The starting design is a 91-residue minibinder that lays two helices against GABA type A receptor-associated protein. The structures here are computed, as is every effect on binding, and none has been tested experimentally.

The target: MKFVYKEEHPFEKRRSEEKIRKKYPDRVPVIVEKAPKARIGDLDKKKYLVPSDLTVGQFYFLIRKRIHLRAEDALFFFVNNVIPPTSATMGQLYQEHHEEDFFLYIAYSDESVY

The starting binder: MLTAEERERMMRELERIREELEERYDPVDDFEFKMLRYIMREYGGSPEQDRLFDALLEATDGPLKELDAQIDRVDAMLAALDEEAAREALQ

A model of the two together, with the target as the first chain:
Amino acid sequence: MKFVYKEEHPFEKRRSEEKIRKKYPDRVPVIVEKAPKARIGDLDKKKYLVPSDLTVGQFYFLIRKRIHLRAEDALFFFVNNVIPPTSATMGQLYQEHHEEDFFLYIAYSDESVY
Amino acid sequence: MLTAEERERMMRELERIREELEERYDPVDDFEFKMLRYIMREYGGSPEQDRLFDALLEATDGPLKELDAQIDRVDAMLAALDEEAAREALQ
């Protein structure tokens, strides 16, 4: 999956942000971007320091609000091209899917296919 | 044109500024999630939940965007200085 954050920030710089975890040991660093083909609102804020025990469903709700979606508007998350279960914690998702730069990358779309 | 020593000093100062910006950013981000969880727990499923989230984001969105943009500018300046240092090392 292609993320603008990776193009704008070199790998060594992204990896060095891992030190933030020592300051906030119960948080995981997450990047959220719109999927390339999605027809949905943009996010101004891409980087989140997310509580590890926050559920995917709770984070989903925050993202809906930040892109100004109405309750009836569709929104899907993708992690490694797979829609994560809403009952999983962000910590579990991070542990399973974080990249070598120590970030978890999430794409969002209005469609259930990436 | 900066000397190598002046460039190193500027890079150290920019890193210090970046740390100060992160120190301002992180507590706002933390507060937002604490309030999000509180609102979902206490007002979940009610019309008040939506209004309280809108109020929360209205209060935090501006400061977070401004700090994030400032961090991005500092990172761009650091990247430019690193590129200059790399070019000079090849000469």
């Amino acid at each position: 999956m292609k993320f603008v954050y990776k193009e704008e920030h070199p790998f060594e710089k992204r990896r060095s942000e891992e030190k933030i975890r020592k300051k906030y040991p119960d948080r995981v660093p997450v990047i959220v971007e719109k999927a390339p083909k999605a027809r949905i609102g943009d996010l101004d804020k891409k980087k989140y320091l997310v509580p590890s025990d926050l559920t995917v469903g709770q984070f989903y709700f925050l993202i809906r609000k930040r892109i100004h979606l109405r309750a009836e508007d569709a929104l899907f998350f993708f992690v490694n091209n797979v829609i994560p279960p809403t009952s999983a914690t962000m910590g579990q998702l991070y542990q399973e899917h974080h990249e070598e730069d120590f970030f978890l990358y999430i794409a969002y779309s209005d469609e259930s296919v990436y | 044109m900066l000397t190598a020593e002046e460039r190193e000093r500027m890079m150290r100062e920019l890193e210090r500024i970046r740390e100060e910006l992160e120190e301002r950013y992180d507590p706002v981000d933390d507060f937002e999630f604490k309030m999000l969880r509180y609102i979902m727990r206490e007002y979940g499923g009610s019309p008040e939940q939506d209004r309280l989230f809108d109020a929360l984001l209205e209060a935090t969105d501006g400061p977070l965007k401004e700090l994030d943009a400032q961090i991005d500018r500092v990172d761009a300046m650091l990247a430019a200085l690193d590129e200059e240092a790399a070019r000079e090392a090849l000469q």

The binder's first helix crosses a hydrophobic patch that includes the target's Tyr48, Leu54 and Leu62. Its second helix meets the target's Phe61, Lys65 and Arg66, with salt bridges around the edges. Each variant is built on the working design, the best one so far, and compared with it. All changes are to the binder.

Will Asp26Trp + Met40Gln + Phe53Lys let the binder engage the target more strongly? Asp26 rests against the target's Tyr24, Met40 against Gln58 and Phe61, and Phe53 against Phe61 and Lys65. No, weaker binding is predicted. The binder's placement becomes uncertain, so the cause is hard to assign, though a lysine facing the target's Lys65 could be repelled.

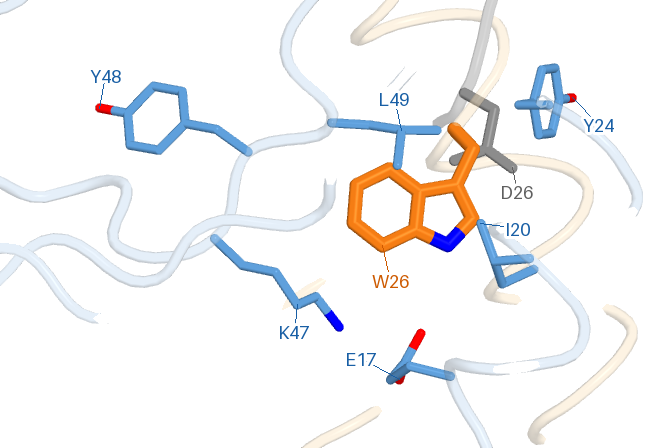
Asp26Trp near the target's Tyr24 and Leu49, with the old side chain gray, the new one orange and target residues blue. Here and below, any dashes link polar atoms that lie close in one sampled model; the text follows the consensus of the predictions, so the two can differ.

Does binding survive Arg37His intact? Arg37, on the first helix, forms a salt bridge with the target's Asp53 and leans on Leu54. No, it is predicted to weaken. Histidine still touches Leu54 but makes no link to Asp53, and losing that polar connection probably explains the drop.

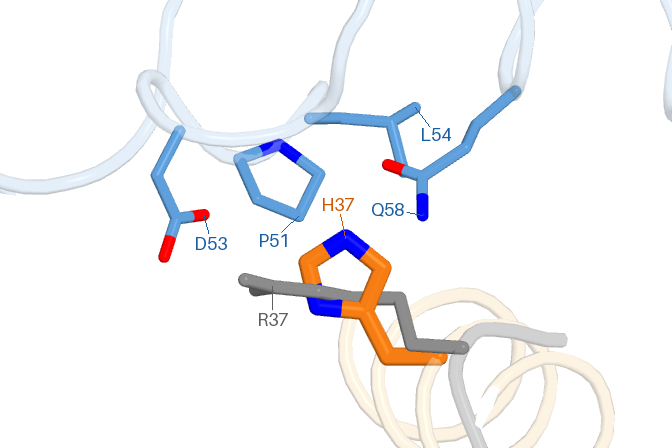
Arg37His beside the target's Asp53 and Leu54.

Is binding worse or better with Glu22Lys + Phe33Met + Leu36Lys? Glu22 pairs with the target's Lys47, Phe33 nestles among Tyr48, Val50, Pro51, Leu54, Phe59 and Leu62, and Leu36 touches Leu62. Much worse, by prediction, with no reliable bound arrangement. Removing an aromatic ring from this greasy patch while putting a charge beside it is a plausible cause.

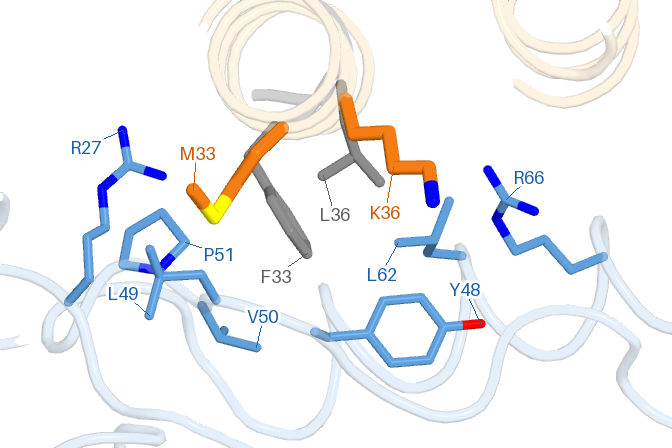
Phe33Met + Leu36Lys laid onto the earlier design's pose, near the target's Tyr48, Val50 and Leu62.

Is Tyr25Lys + Met40Lys + Lys65Ala bad news for binding? Tyr25 hydrogen-bonds to the target's Lys45 and the backbone of Lys47, Met40 covers Gln58 and Phe61, and the binder's Lys65 pairs with the target's Asp44. No, the predicted news is neutral. None of the replacements keeps a stable contact, but new salt bridges from the binder's Glu19 and Glu23 to the target's Lys19 may compensate.

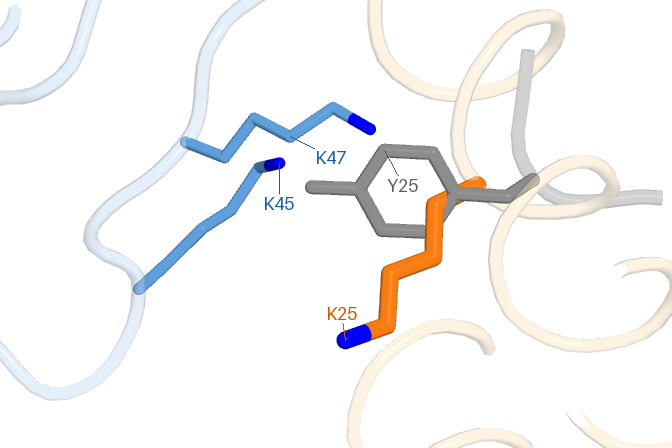
Tyr25Lys near the target's Lys45 and Lys47.

True or false: Asp29Glu would boost affinity? Asp29, on the first helix, pairs with the target's Lys45 and hydrogen-bonds to the backbone of Leu49. True, predicted affinity goes up. Glutamate keeps both interactions and also settles against the target's Tyr48 and Leu49. Its extra methylene seems to add packing without sacrificing the polar anchor. This becomes the working design.

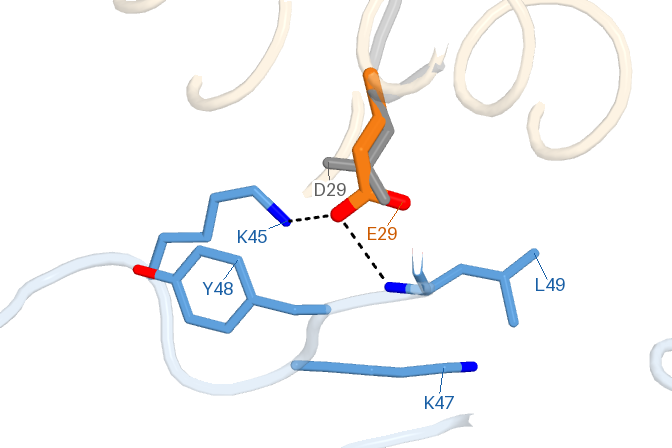
Asp29Glu with the target's Lys45, Tyr48 and Leu49.

Does the Glu29Met + Gln49Val + Asp82Glu variant show enhanced affinity? Glu29 holds the target's Lys45, Tyr48 and Leu49, while Gln49 only grazes Phe61 and Asp82 grazes Lys13. No, predicted affinity is greatly diminished. Met29 retains only Tyr48, and the other two replacements make no lasting contact. The lost salt bridge and backbone hydrogen bond are the leading suspects.

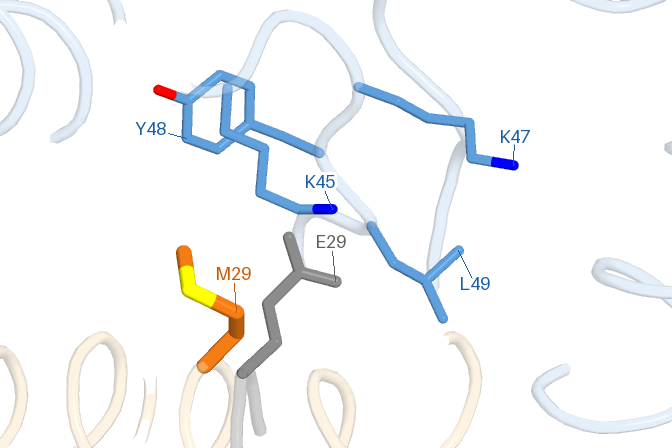
Glu29Met with the target's Lys45, Tyr48 and Leu49.

Will Glu19Ser + Glu22Lys + Asp82Leu strengthen the binder's grip? In the working design, Glu19 has no regular partner, Glu22 brushes the target's Ile20 and Asp82 brushes Lys13. No, the predicted grip is about the same. None of the new side chains engages the target, and there was apparently little to lose.

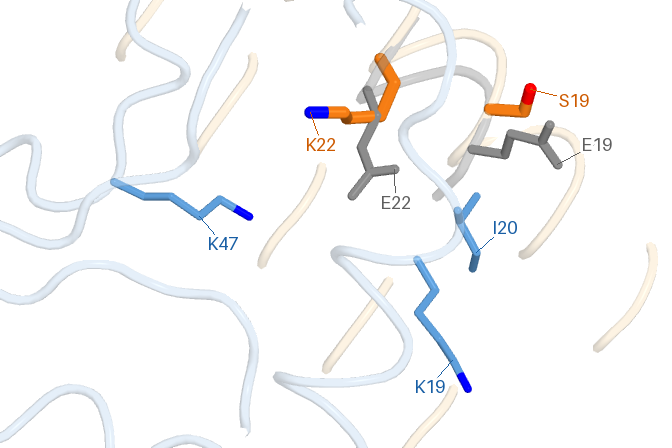
Glu19Ser + Glu22Lys near the target's Lys19, Ile20 and Lys47.

Does binding come through Glu29Leu + Phe33Met + Phe53Tyr intact? Glu29 grips the target's Lys45 and Leu49, Phe33 fills the hydrophobic patch, and Phe53 lies against Phe61 and Lys65. No, it is predicted to weaken sharply, and the binder has no dependable placement. Leucine cannot make glutamate's polar bonds and methionine lacks a broad ring, so several losses may add up.

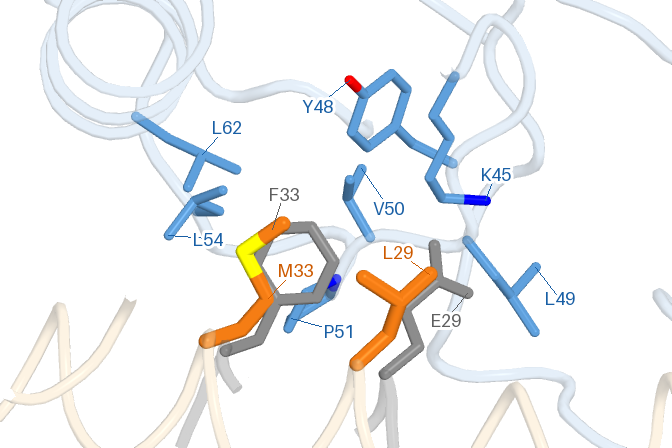
Glu29Leu + Phe33Met near the target's Lys45, Tyr48 and Leu62.

Is binding worse or better with Asp30Tyr + Asp50Tyr + Asp54Trp? Asp30 forms a salt bridge with the target's Arg27, and Asp50 and Asp54 both pair with its Lys65. Far worse, the prediction says, and how the two would fit together is unclear. Trading three acids for bulky rings probably spoils the charge match and may crowd the interface.

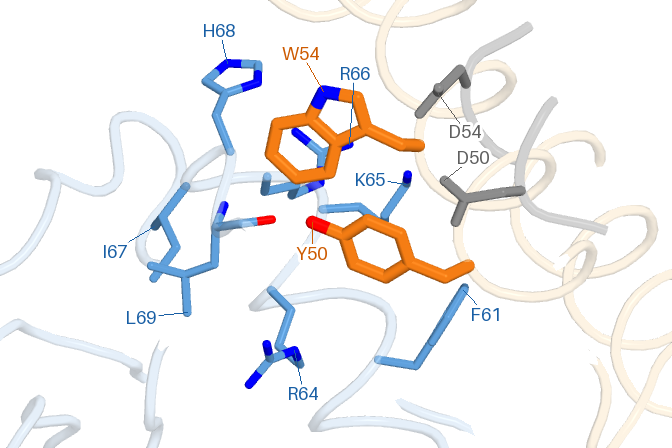
Asp50Tyr + Asp54Trp laid onto the earlier design's pose, near the target's Phe61, Lys65 and Arg66.

Does Asp26Asn + Asp30Gly + Asp68Glu spell trouble for binding? Asp26 sits against the target's Tyr24, Asp30 pairs with Arg27, and Asp68 skims Lys45. No, good news: predicted binding rises. Asn26 and Glu68 keep similar contacts, while Gly30 gives up the salt bridge. The contacts don't explain the gain, but that bridge appears dispensable. All three changes enter the working design.

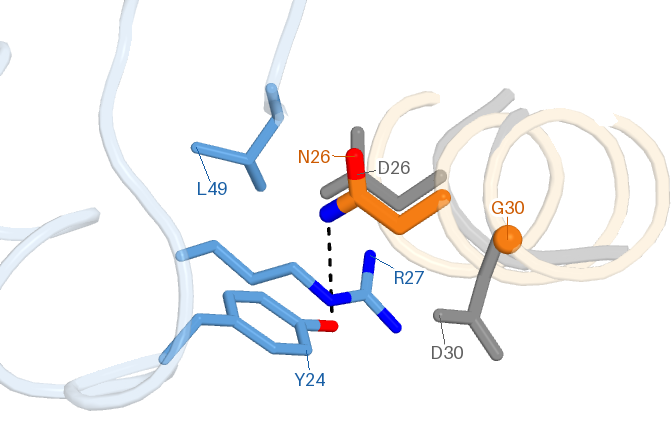
Asp26Asn + Asp30Gly near the target's Tyr24, Arg27 and Leu49.

True or false: Glu29Asp + Leu36Phe + Phe53Leu would raise affinity? Glu29 meets the target's Lys45, Tyr48 and Leu49, Leu36 touches Phe61 and Leu62, and Phe53 spans Phe61, Leu62 and Lys65. False, predicted affinity goes down. Phe36 adds a contact with the target's Gln58, but Asp29 loses its packing on Tyr48 and Leu49, and Leu53 reaches only Lys65. The two smaller side chains likely cost more than the larger one earns.

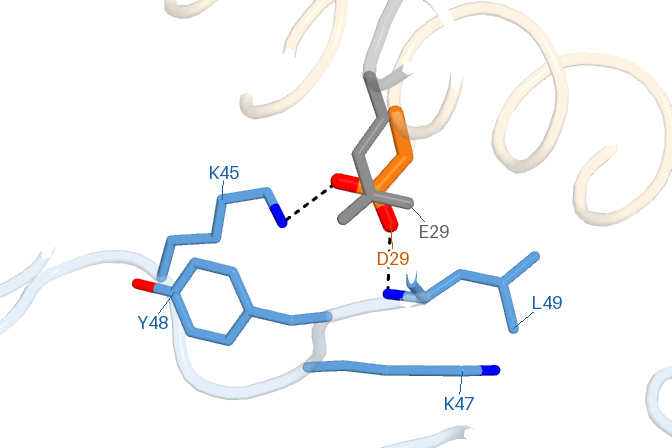
Glu29Asp with the target's Lys45, Tyr48 and Leu49.

Does the Asp54Glu variant show enhanced affinity? Asp54, on the second helix, forms a salt bridge with the target's Lys65. No, predicted affinity is comparable. Glutamate fails to hold the bridge, perhaps at little cost because the binder's Asp50 serves the same lysine and its Leu57 gains a contact with the target's Arg66.

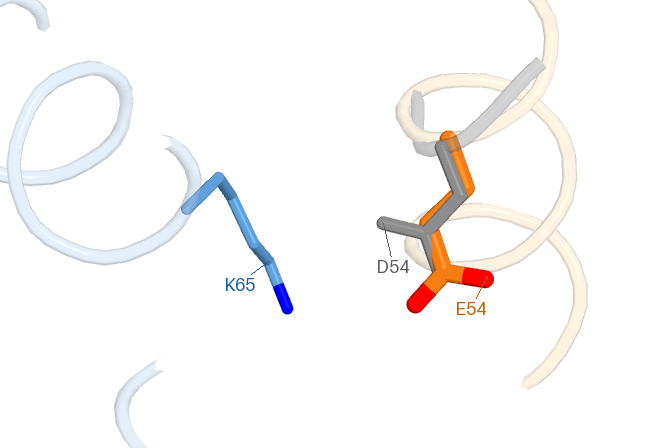
Asp54Glu beside the target's Lys65.

Will Ala80Glu help the binder engage more strongly? Ala80 lies late in the second helix, with no consistent target contact. No, predicted binding stays about level. Glutamate finds no partner either, as fits a position away from the interface.

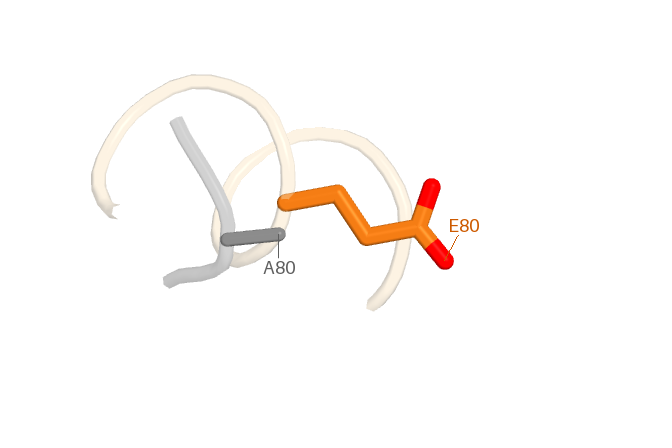
Ala80Glu, with no target residue close enough to draw.

Does binding survive Glu23Asp + Arg37Gln + Ala79Asp intact? Glu23 pairs with the target's Lys23, Arg37 meets Asp53 and Leu54, and Ala79 has no partner. Yes, and it is predicted to improve. Asp23 keeps its salt bridge, Asp79 lightly touches the target's Lys13, and Gln37 hydrogen-bonds to Asp53 while staying against Leu54. The binder's Glu19 also picks up the target's Lys23.

No single change can take the credit, but comparison with histidine suggests that position 37 benefits from a polar link to the target's Asp53, charged or not. The working design adopts all three.

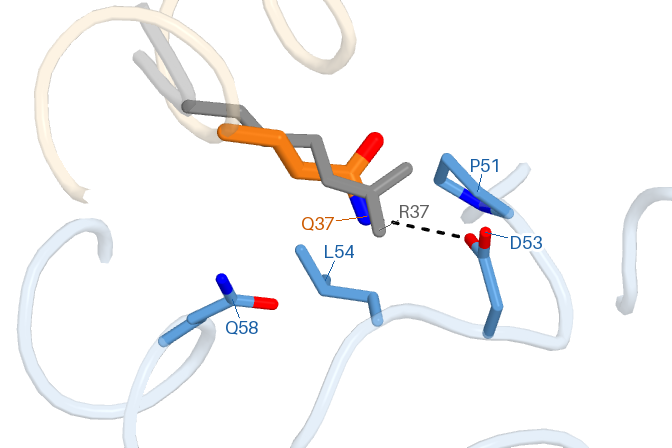
Arg37Gln beside the target's Asp53 and Leu54.

Is binding worse or better with Met40Leu? Met40, on the first helix, lies against the target's Gln58 and Phe61. Neither, as predicted binding is essentially unchanged. Leucine covers the same residues, and the earlier tolerated lysine also hints that this spot is undemanding.

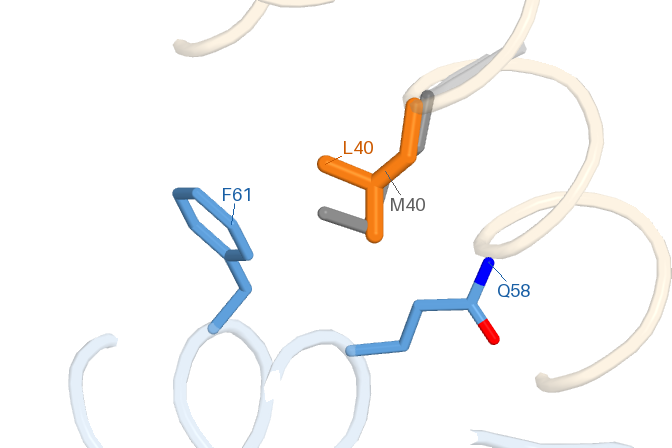
Met40Leu against the target's Gln58 and Phe61.

Is Glu32Met + Leu36Tyr + Met40Leu bad news for binding? Glu32 just reaches the target's Arg66, Leu36 touches Leu62, and Met40 touches Gln58 and Phe61. No, the modeled effect is neutral. Tyr36 spreads across the target's Leu54, Gln58, Phe61 and Leu62 and hydrogen-bonds to the backbone of Gln58 and Leu62. Losses may offset this: Met32 has no partner, Leu40 misses the target's Phe61, and Phe33 slips off Phe59.

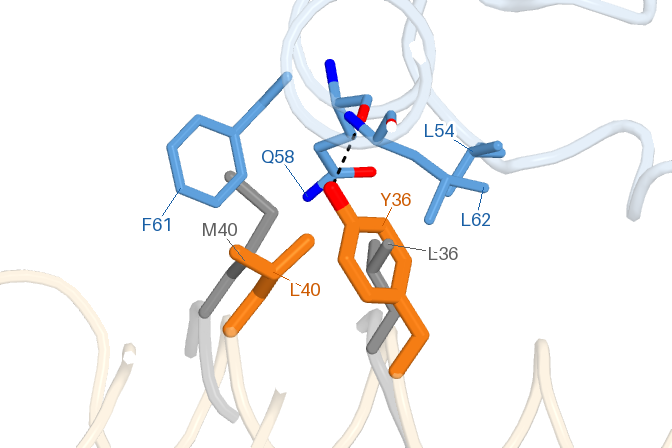
Leu36Tyr + Met40Leu by the target's Leu54, Gln58, Phe61 and Leu62.

True or false: Glu19Asp would boost affinity? Glu19, on the first helix, now forms a salt bridge with the target's Lys23. False, predicted affinity stays level. Aspartate pairs with the target's Lys19 instead, apparently an even trade.

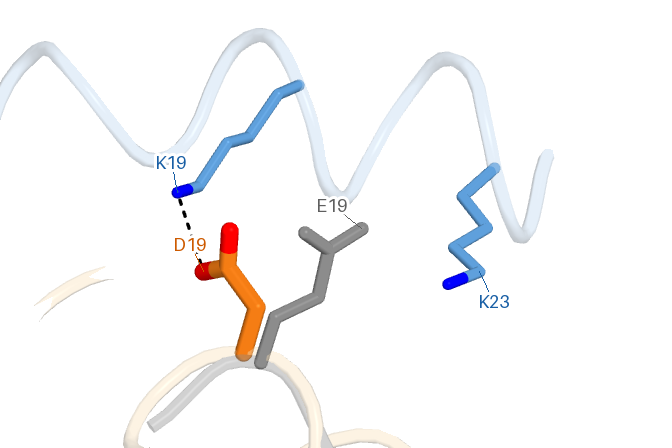
Glu19Asp near the target's Lys19 and Lys23.

Does the Asp82Val variant show enhanced affinity? Asp82, late in the second helix, now pairs with the target's Lys13. No, predicted affinity is comparable. Valine drops the contact, suggesting that this outlying salt bridge contributes little.

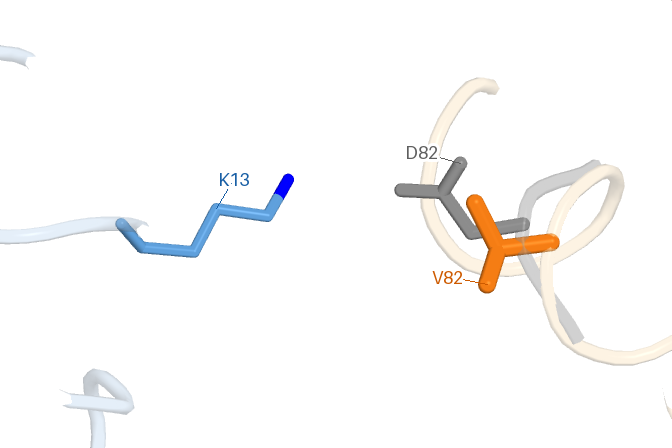
Asp82Val near the target's Lys13.

The best design overall carries Glu23Asp + Asp26Asn + Asp29Glu + Asp30Gly + Arg37Gln + Asp68Glu + Ala79Asp. It is predicted to bind far better than the start, and its interface is modeled with confidence.

The final sequence: MLTAEERERMMRELERIREELEDRYNPVEGFEFKMLQYIMREYGGSPEQDRLFDALLEATDGPLKELEAQIDRVDAMLDALDEEAAREALQ

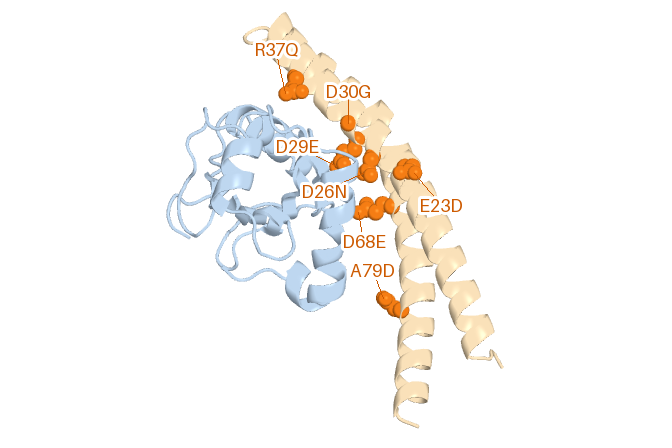
The final complex, with the target pale blue, the binder pale orange and side chains that differ from the start as orange spheres.

The predictions favor a hydrophobic center held by well-placed polar groups. The clearest preference is glutamate at binder position 29, long enough to lie against the target's Tyr48 and Leu49 while bonding to Lys45 and the Leu49 backbone. Binder position 37 suits a side chain, such as glutamine, that links to the target's Asp53 and touches Leu54. Phenylalanine looks worth keeping at binder position 33, in the patch around the target's Val50, Leu54 and Leu62, and at 53, against its Phe61. Every variant replacing either one fares worse in the predictions, though always alongside other changes.

Leucine is enough at binder position 36, and acid near the target's Lys65 looks useful, while binder positions 19, 40, 80 and 82 are forgiving. The predictions argue against a shorter or nonpolar residue at 29, histidine at 37, lysine in the hydrophobic center, and replacing the binder's acids at 30, 50 and 54 together with large aromatic rings.